A binder at this site must cover a greasy helical surface while contending with the acidic, basic and amide groups along its edges. The target is a MerR family transcriptional regulator from Bacteroidota, possibly a single domain of it, and the site comprises two helices and their connecting loop. The binder is a 93-residue minibinder. All structures and binding effects described here come from computation, not experiment.

Target sequence: MQDLISQDECCVQYNIESSFIQALGEYGLLEITTVAETTYVHAEQLHELEKFIRLHYDLNINMEGIDAIAHLLSKVQNLQQKNNYLRRRLLVLGDDEDIV

Starting binder sequence: DDDDDDDDDDDDDTDDLDAELLRLIAETLEEVARISNMNGEQFARLVEFIAINAFGFDSETVEKIQKILEKYPDDIEEAAEAVAQAFIEAARG

In silico complex, binder last:
């Protein structure tokens, strides 16, 4: 179930600037939705937002740096998924034999 | 020279993935550290962030990586390369 949290609520809850959420949306790092001129963040993305908050506010990394880190995170995930998929395919194809 | 005609086809695609990932990790760490003008403490916190959030390493593995990082206190570029290698080794095992 996808819940929406307004940008203003996110800013109050995390003590952050609305411009930061907007920048994340502009970089494509956070999926935001506009309904009736109000910007919302999907609740399932709050874990990602919390990571970006730590990078920006705790580590003093600017948007360009956060974008670079997000690219690394995505690439690692994609490589791990590809590897797991191939390993699962080999195990499934081999499980009816004596590979297991 | 290094023409690689000693090509042993018995290795496989795992080495190619490791090499690609090694380069990506090292380049990203170096770029971010330079853009953000990081000191060693900030860099250590970035390394911890990546270890946990990209690779899901447990605290024992993170501590091992941090010990490697301590060997390079004044050269973030060497530290980034050493850490990238450590990430790949830890991901294998």
């Amino acid at each position: 179930m996808q819940d929406l949290i307004s940008q203003d609520e996110c800013c109050v809850q995390y003590n952050i600037e609305s411009s930061f959420i907007q920048a994340l949306g502009e970089y494509g790092l956070l999926e935001i939705t506009t309904v009736a001129e109000t910007t919302y963040v999907h609740a399932e993305q709050l874990h990602e937002l919390e990571k970006f908050i730590r990078l920006h506010y705790d580590l003093n990394i600017n948007m360009e740096g956060i974008d670079a880190i997000a690219h690394l995170l995505s690439k690692v995930q994609n490589l791990q998924q590809k590897n797991n998929y191939l390993r699962r395919r080999l195990l499934v194809l081999g499980d009816d034999e004596d590979i297991v | 020279d290094d023409d690689d005609d000693d090509d042993d086809d018995d290795d496989d695609d795992t080495d190619d993935l490791d090499a690609e990932l090694l380069r990506l990790i090292a380049e990203t760490l170096e770029e971010v550290a330079r853009i953000s003008n990081m000191n060693g403490e900030q860099f250590a916190r970035l390394v911890e962030f990546i270890a946990i959030n990209a690779f899901g390493f447990d605290s024992e593995t993170v501590e091992k990586i941090q010990k490697i990082l301590e060997k390079y206190p004044d050269d973030i570029e060497e530290a980034a390369e050493a850490v990238a290698q450590a990430f790949i080794e830890a991901a294998r095992g």

Binder helix 1 initially runs along the target from L79 to I61, while helix 2 meets target K51, R54, L55, L59, I69, L72 and V76. Every mutation is in the binder. Each variant is built on and compared with the running best, at first the starting design.

## Variant 1

E31→Y/I35→W/F49→Y reduces predicted binding. In helix 1, Y31 replaces an acid close to target E64 and rests on target A68, but W35 loses the isoleucine's packing against E64. In helix 2, Y49 keeps target K51 and L55 and trades R54 for I69. The lost packing may matter, though no mutation is isolated.

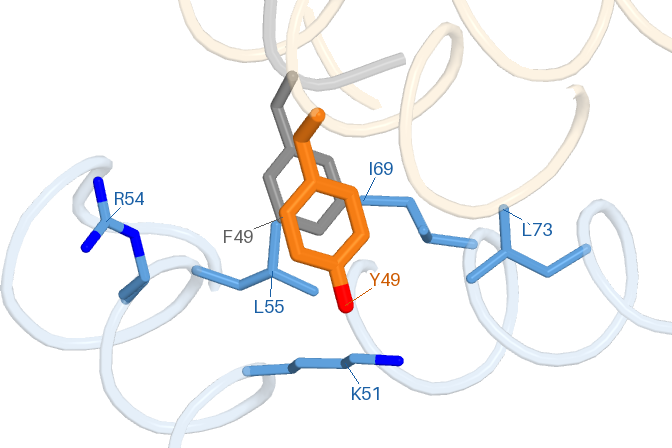
F49→Y near target K51, R54, L55 and I69, with the old side chain gray, the new one orange and target residues blue. These views use one predicted model apiece and draw its polar contacts as dashes; the discussion ignores those that don't recur across predictions.

## Variant 2

S36→Q/M38→F/A54→Y is a poorer predicted binder. Q36 packs against target I61 and hydrogen-bonds to N62, and loop residue F38 retains I61. In helix 2, Y54 leaves target V76 for K51, L73 and a backbone hydrogen bond to Q77. The binder shifts and its I50 loses target L72, so the new bonds may come at the expense of central packing.

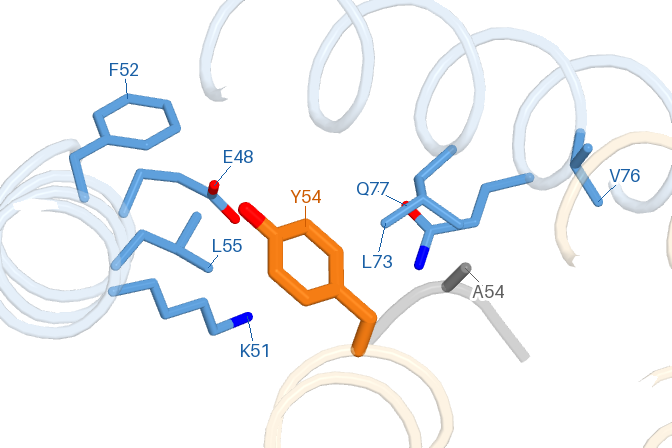
A54→Y among target K51, L73, V76 and Q77.

## Variant 3

F55→V, in helix 2, is strongly disfavored by the calculation. Valine still touches target V76, but binder L24 and I50 both lose target L72, which binder I25 and L29 now contact. The large ring probably helps hold the two binder helices in position over this hydrophobic patch.

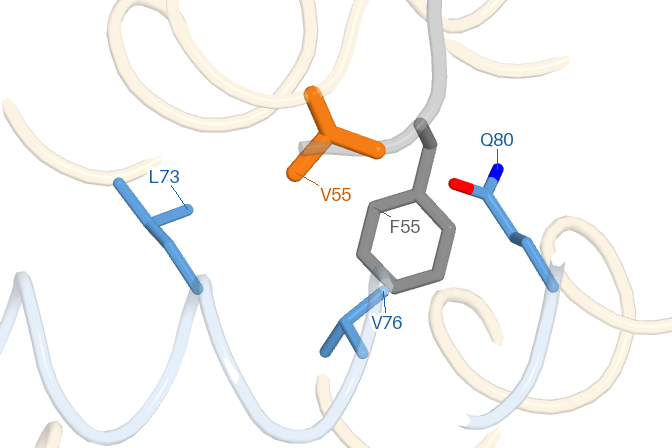
F55→V beside target L73, V76 and Q80.

## Variant 4

With I25→V/N53→W/F55→K, predicted binding falls sharply. V25 reaches target L72, and W53 extends from target K51 to F52 and L73, but K55 gives up the contact with target V76. The pose moves, and binder L24 and I50 again leave target L72. Loss of F55 is a plausible cause, given variant 3.

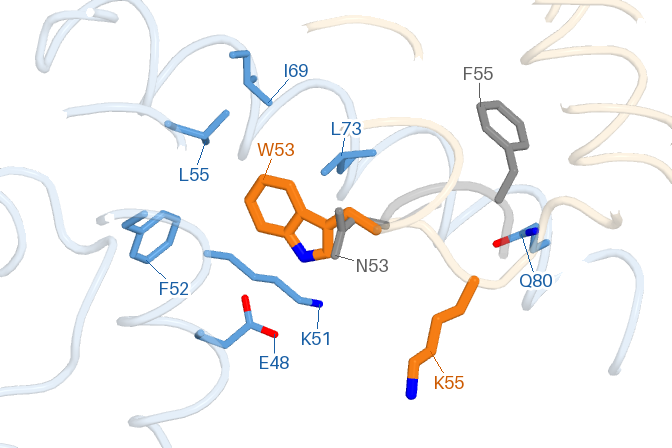
N53→W/F55→K with target K51, F52, L73 and Q80.

## Variant 5

A54→F alone is expected to give a weaker binder. Alanine sits against target V76, whereas the ring lies against K51, I69 and L73, and binder I50 loses target L72. As with tyrosine, added bulk appears to displace existing packing.

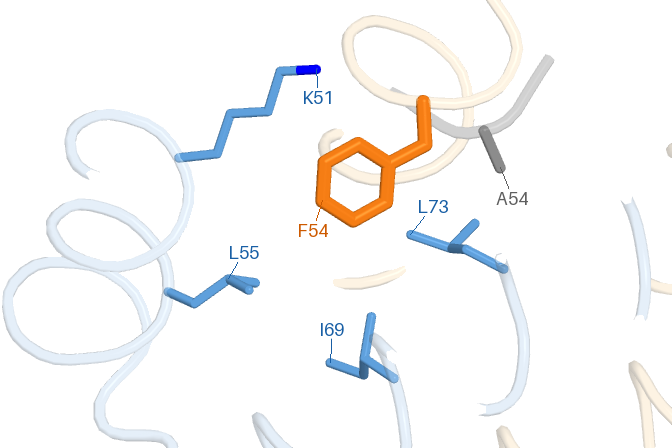
A54→F near target K51, I69 and L73, with the old binder superposed on the new pose.

## Variant 6

The predicted effect of L21→I/I25→L/L46→E is strongly negative. No reliable pose emerges, so new contacts cannot be assigned. Beforehand, L21 covers target V76 and L79, I25 grazes target L72, and L46 meets target I69. Burying a carboxylate beside I69 is likely costly, although the helix 1 mutations may contribute.

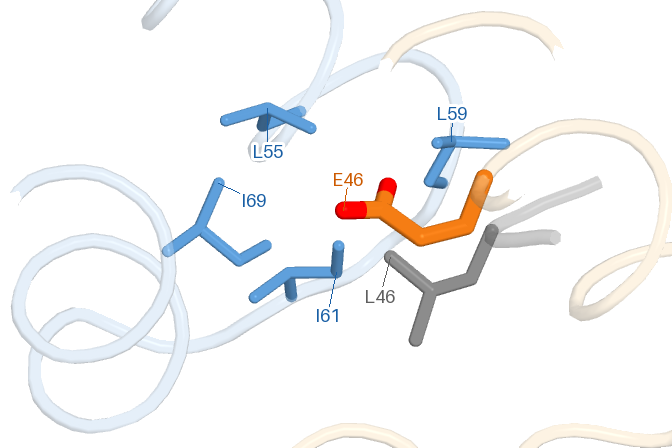
L46→E by target L55, L59, I61 and I69.

## Variant 7

E31→N leaves predicted binding essentially unchanged. It removes the negative charge near target E64, but asparagine finds no stable partner. Relieving this repulsion is apparently insufficient, and the running best keeps E31.

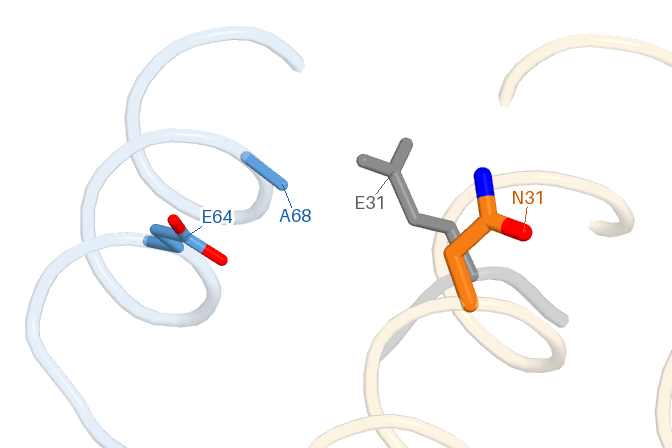
E31→N opposite target E64 and A68.

## Variant 8

A54→E lowers predicted binding. Glutamate forms a salt bridge with target K51 and touches L73, but leaves V76. Binder I50 also loses target L72, and binder N53 loses target K51. The ion pair seems not to repay the disturbed packing.

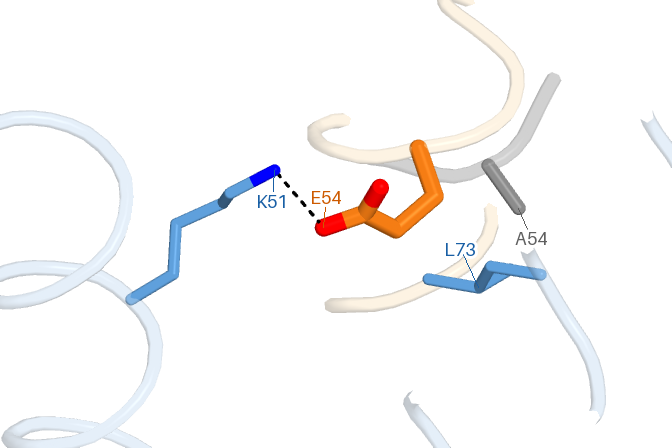
A54→E with target K51 and L73, the old binder overlaid on the new pose.

## Variant 9

A54→I is disfavored by the calculation. Isoleucine keeps target V76 and adds L73, so the contacts alone do not explain the result. Aromatic, acidic and aliphatic replacements all fare worse than alanine, suggesting that this position has little spare room.

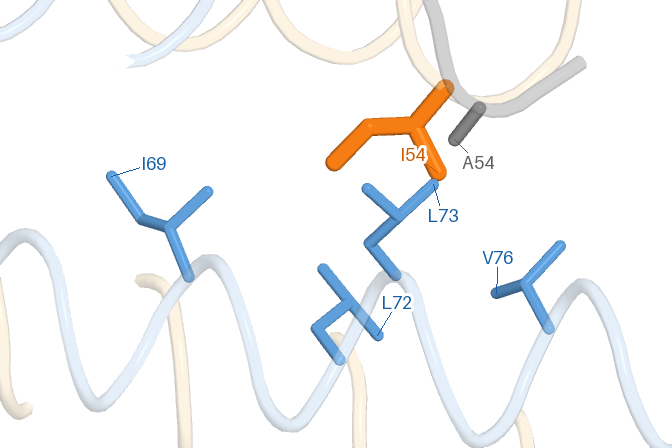
A54→I among target I69, L72, L73 and V76.

## Variant 10

R45→N/F49→S/I50→L is a much poorer predicted binder and cannot be placed with confidence. The original helix 2 residues contact target L59 (from R45), K51, R54 and L55 (from F49), and L72 (from I50). Shortening the first two plausibly strips away much of that nonpolar contact, though individual effects are unresolved.

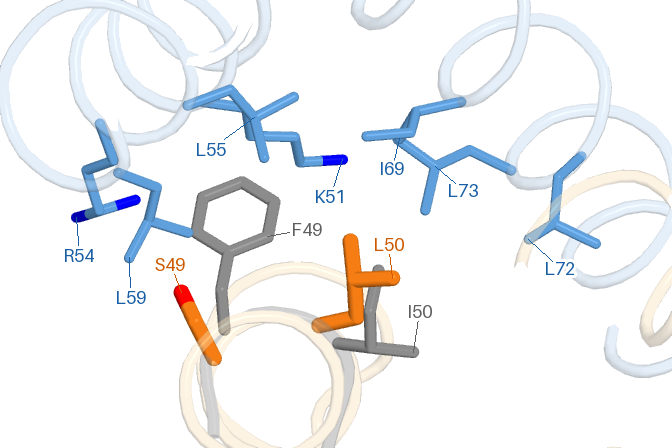
F49→S/I50→L facing target K51, R54, L55 and L72.

## Variant 11

T28→W greatly reduces predicted binding, and the modelled pose becomes uncertain. Threonine lies midway along helix 1, against target A68 and L72. Helices can approach closely at an alanine, and an indole probably does not fit between them.

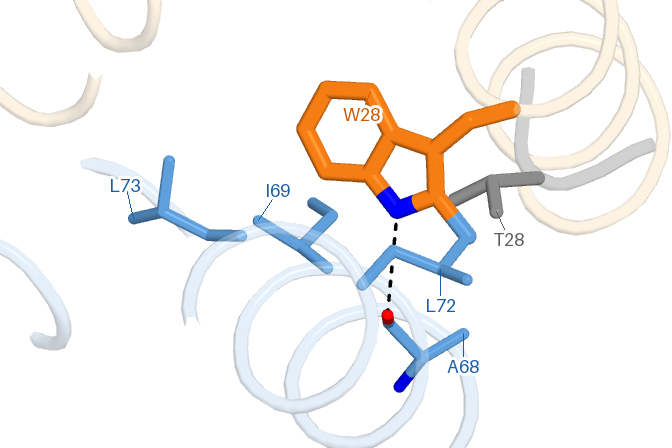
T28→W against target A68, I69 and L72.

## Variant 12

For R45→I/F49→Y/I50→Y, the predicted effect is large and negative, with no dependable model of the complex. These positions normally cover target L59, the K51–L55 stretch and L72, respectively. A bulky, hydroxyl-bearing ring may suit L72 poorly, but the other mutations could also be responsible.

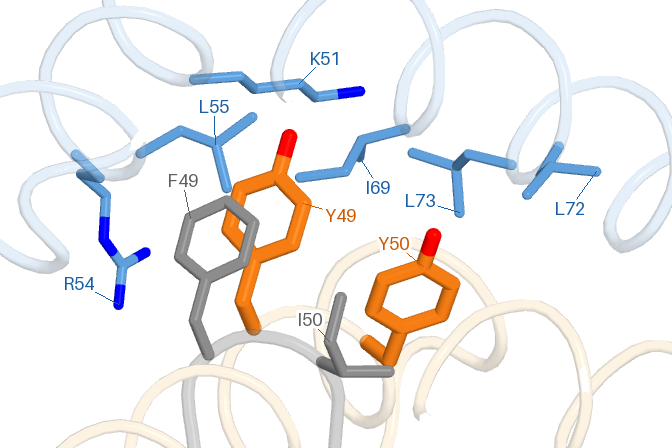
F49→Y/I50→Y near target K51, R54, L55 and L72.

## Variant 13

E31→K improves predicted binding. Where glutamate confronts target E64 with a like charge, lysine forms a salt bridge and lays its aliphatic chain against E64 and A68. Binder I25 also settles onto target L72. Since asparagine makes no difference, the gain probably requires a positive attraction, the added packing, or both. This variant becomes the running best.

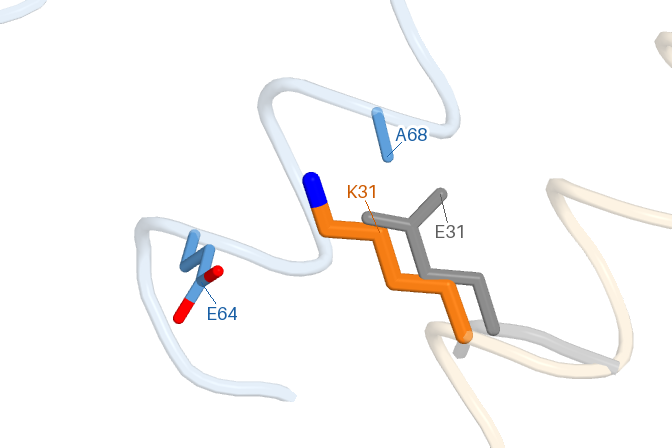
E31→K opposite target E64 and A68.

## Variant 14

N37→M has no appreciable effect on predicted binding. Neither side chain at this loop position makes lasting contact with the target, so the added hydrophobic surface has nothing there to cover. The mutation is not kept.

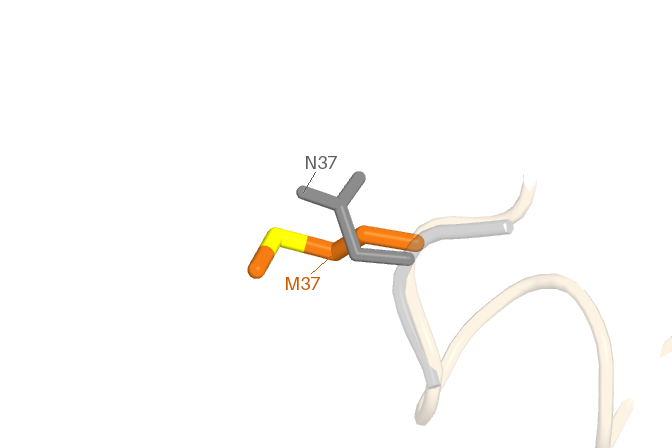
N37→M, with no target residue near enough to be drawn.

## Variant 15

R45→W/L46→I/F55→L is expected to be a far weaker binder, and its placement is unreliable. The mutations alter the helix 2 residues that meet target L59, I69 and V76. Two are conservative, but leucine lacks the ring of F55 and isoleucine branches closer to the backbone than L46. Either change, or the bulk of W45, could spoil the fit.

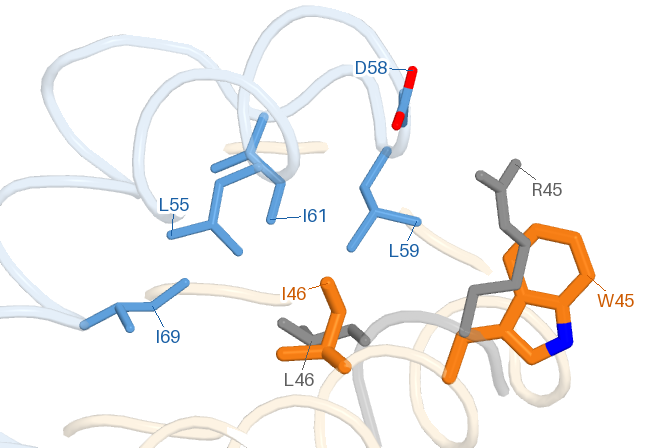
L46→I/R45→W by target D58, L59, I61 and I69.

## Variant 16

Predicted binding is reduced by L46→Y. Tyrosine still contacts target I69, but in helix 1, E20 loses a salt bridge to target K75 and I25 loses target L72. These distant changes suggest that the larger side chain alters how the binder sits.

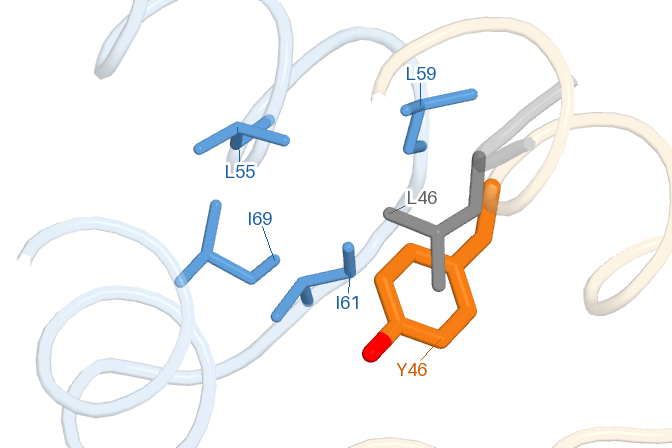
L46→Y among target L55, L59, I61 and I69.

## Variant 17

D13→L/Q42→A/R45→K leaves predicted binding about level. L13 gains a contact with target L86, position 42 stays marginal, and K45 packs against target L59 as arginine does. Meanwhile, binder L24, I25 and T28 lose target H71, L72 and I69, respectively. Gains and losses may cancel, and the running best stands.

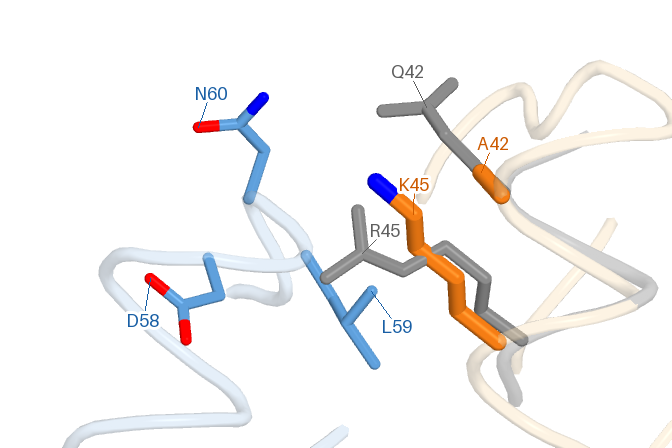
R45→K/Q42→A beside target D58, L59 and N60.

## Variant 18

D18→Y/S36→N/N53→E is a better predicted binder. Y18, in place of an unengaged aspartate, packs against target L79 and hydrogen-bonds to N83. N36 turns a glancing contact with the target loop into packing on I61 and a hydrogen bond to the N62 backbone. E53 replaces a loosely engaged amide and forms a salt bridge with target R54. Each suits its polar surroundings, but their contributions cannot be separated. All three join K31 in the running best.

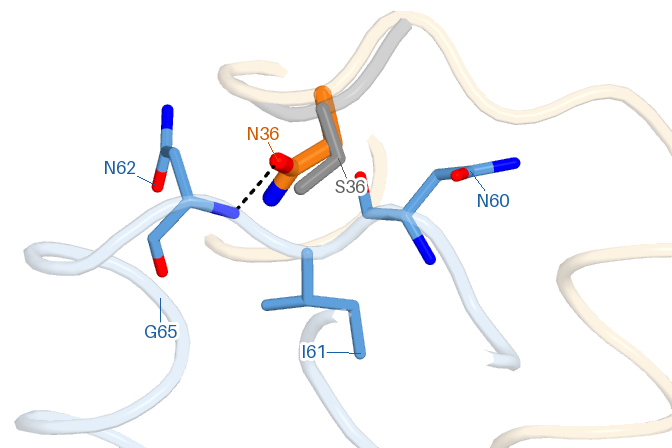
S36→N at target N60, I61, N62 and G65.

## Variant 19

The calculation is indifferent to L21→M. Methionine keeps target L79 and exchanges V76 for Q80. Binder L17 and E20 gain contacts with target N83 and L79, while binder Y18, L24 and I25 lose target L79, H71 and L72. The flexible side chain seems merely to redistribute packing, and L21 is retained.

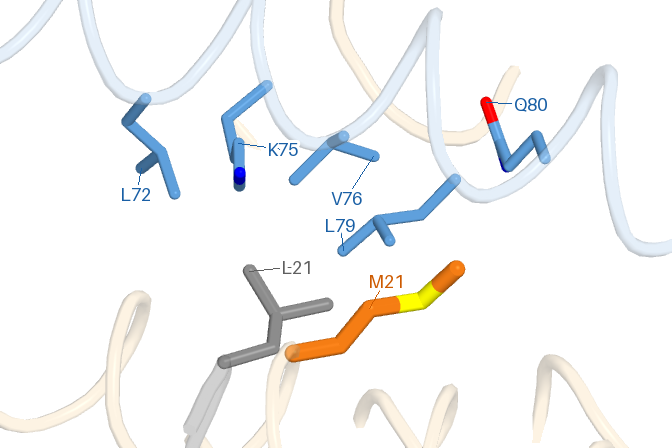
L21→M near target V76, L79 and Q80.

## The resulting design

The overall best is variant 18, carrying D18→Y/E31→K/S36→N/N53→E. Its interface is modelled with confidence, and its predicted binding is much stronger than that of the starting design.

Final binder sequence: DDDDDDDDDDDDDTDDLYAELLRLIAETLEKVARINNMNGEQFARLVEFIAIEAFGFDSETVEKIQKILEKYPDDIEEAAEAVAQAFIEAARG

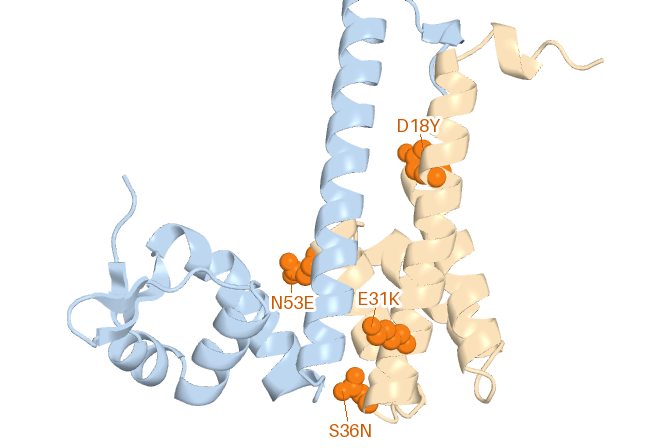
The whole final complex, with the target pale blue, the binder pale orange and side chains that differ from the start as orange spheres.

## What this target asks of a binder

The predictions favor a closely fitted hydrophobic center. In binder helix 1, L17, L21, L24, I25, T28 and V32 follow the target from L79 through V76, L72 and I69 to I61. In helix 2, L46 meets target I69, F49 covers target K51, R54 and L55, I50 meets target L72, and A54 and F55 meet target V76. Single mutations support a compact residue at binder position 28, alanine at 54, phenylalanine over valine at 55 and leucine over tyrosine at 46. Evidence for F49 and I50 comes only from combined mutations.

At the rim, the predictions favor complementary charges and hydrogen bonds. The clearest case is lysine at binder position 31, opposite target E64. Binder Y18 at target L79 and N83, N36 at the target loop and E53 at target R54 are supported as a group. Position 45 meets target L59 with a long basic side chain, either arginine or lysine.

The changes to avoid are added bulk at binder positions 28, 46 and 54, removal of the ring at 55, and probably charge within the hydrophobic center. New contacts, even a salt bridge, do not improve predicted binding in the variants where binder I50 loses its place on target L72.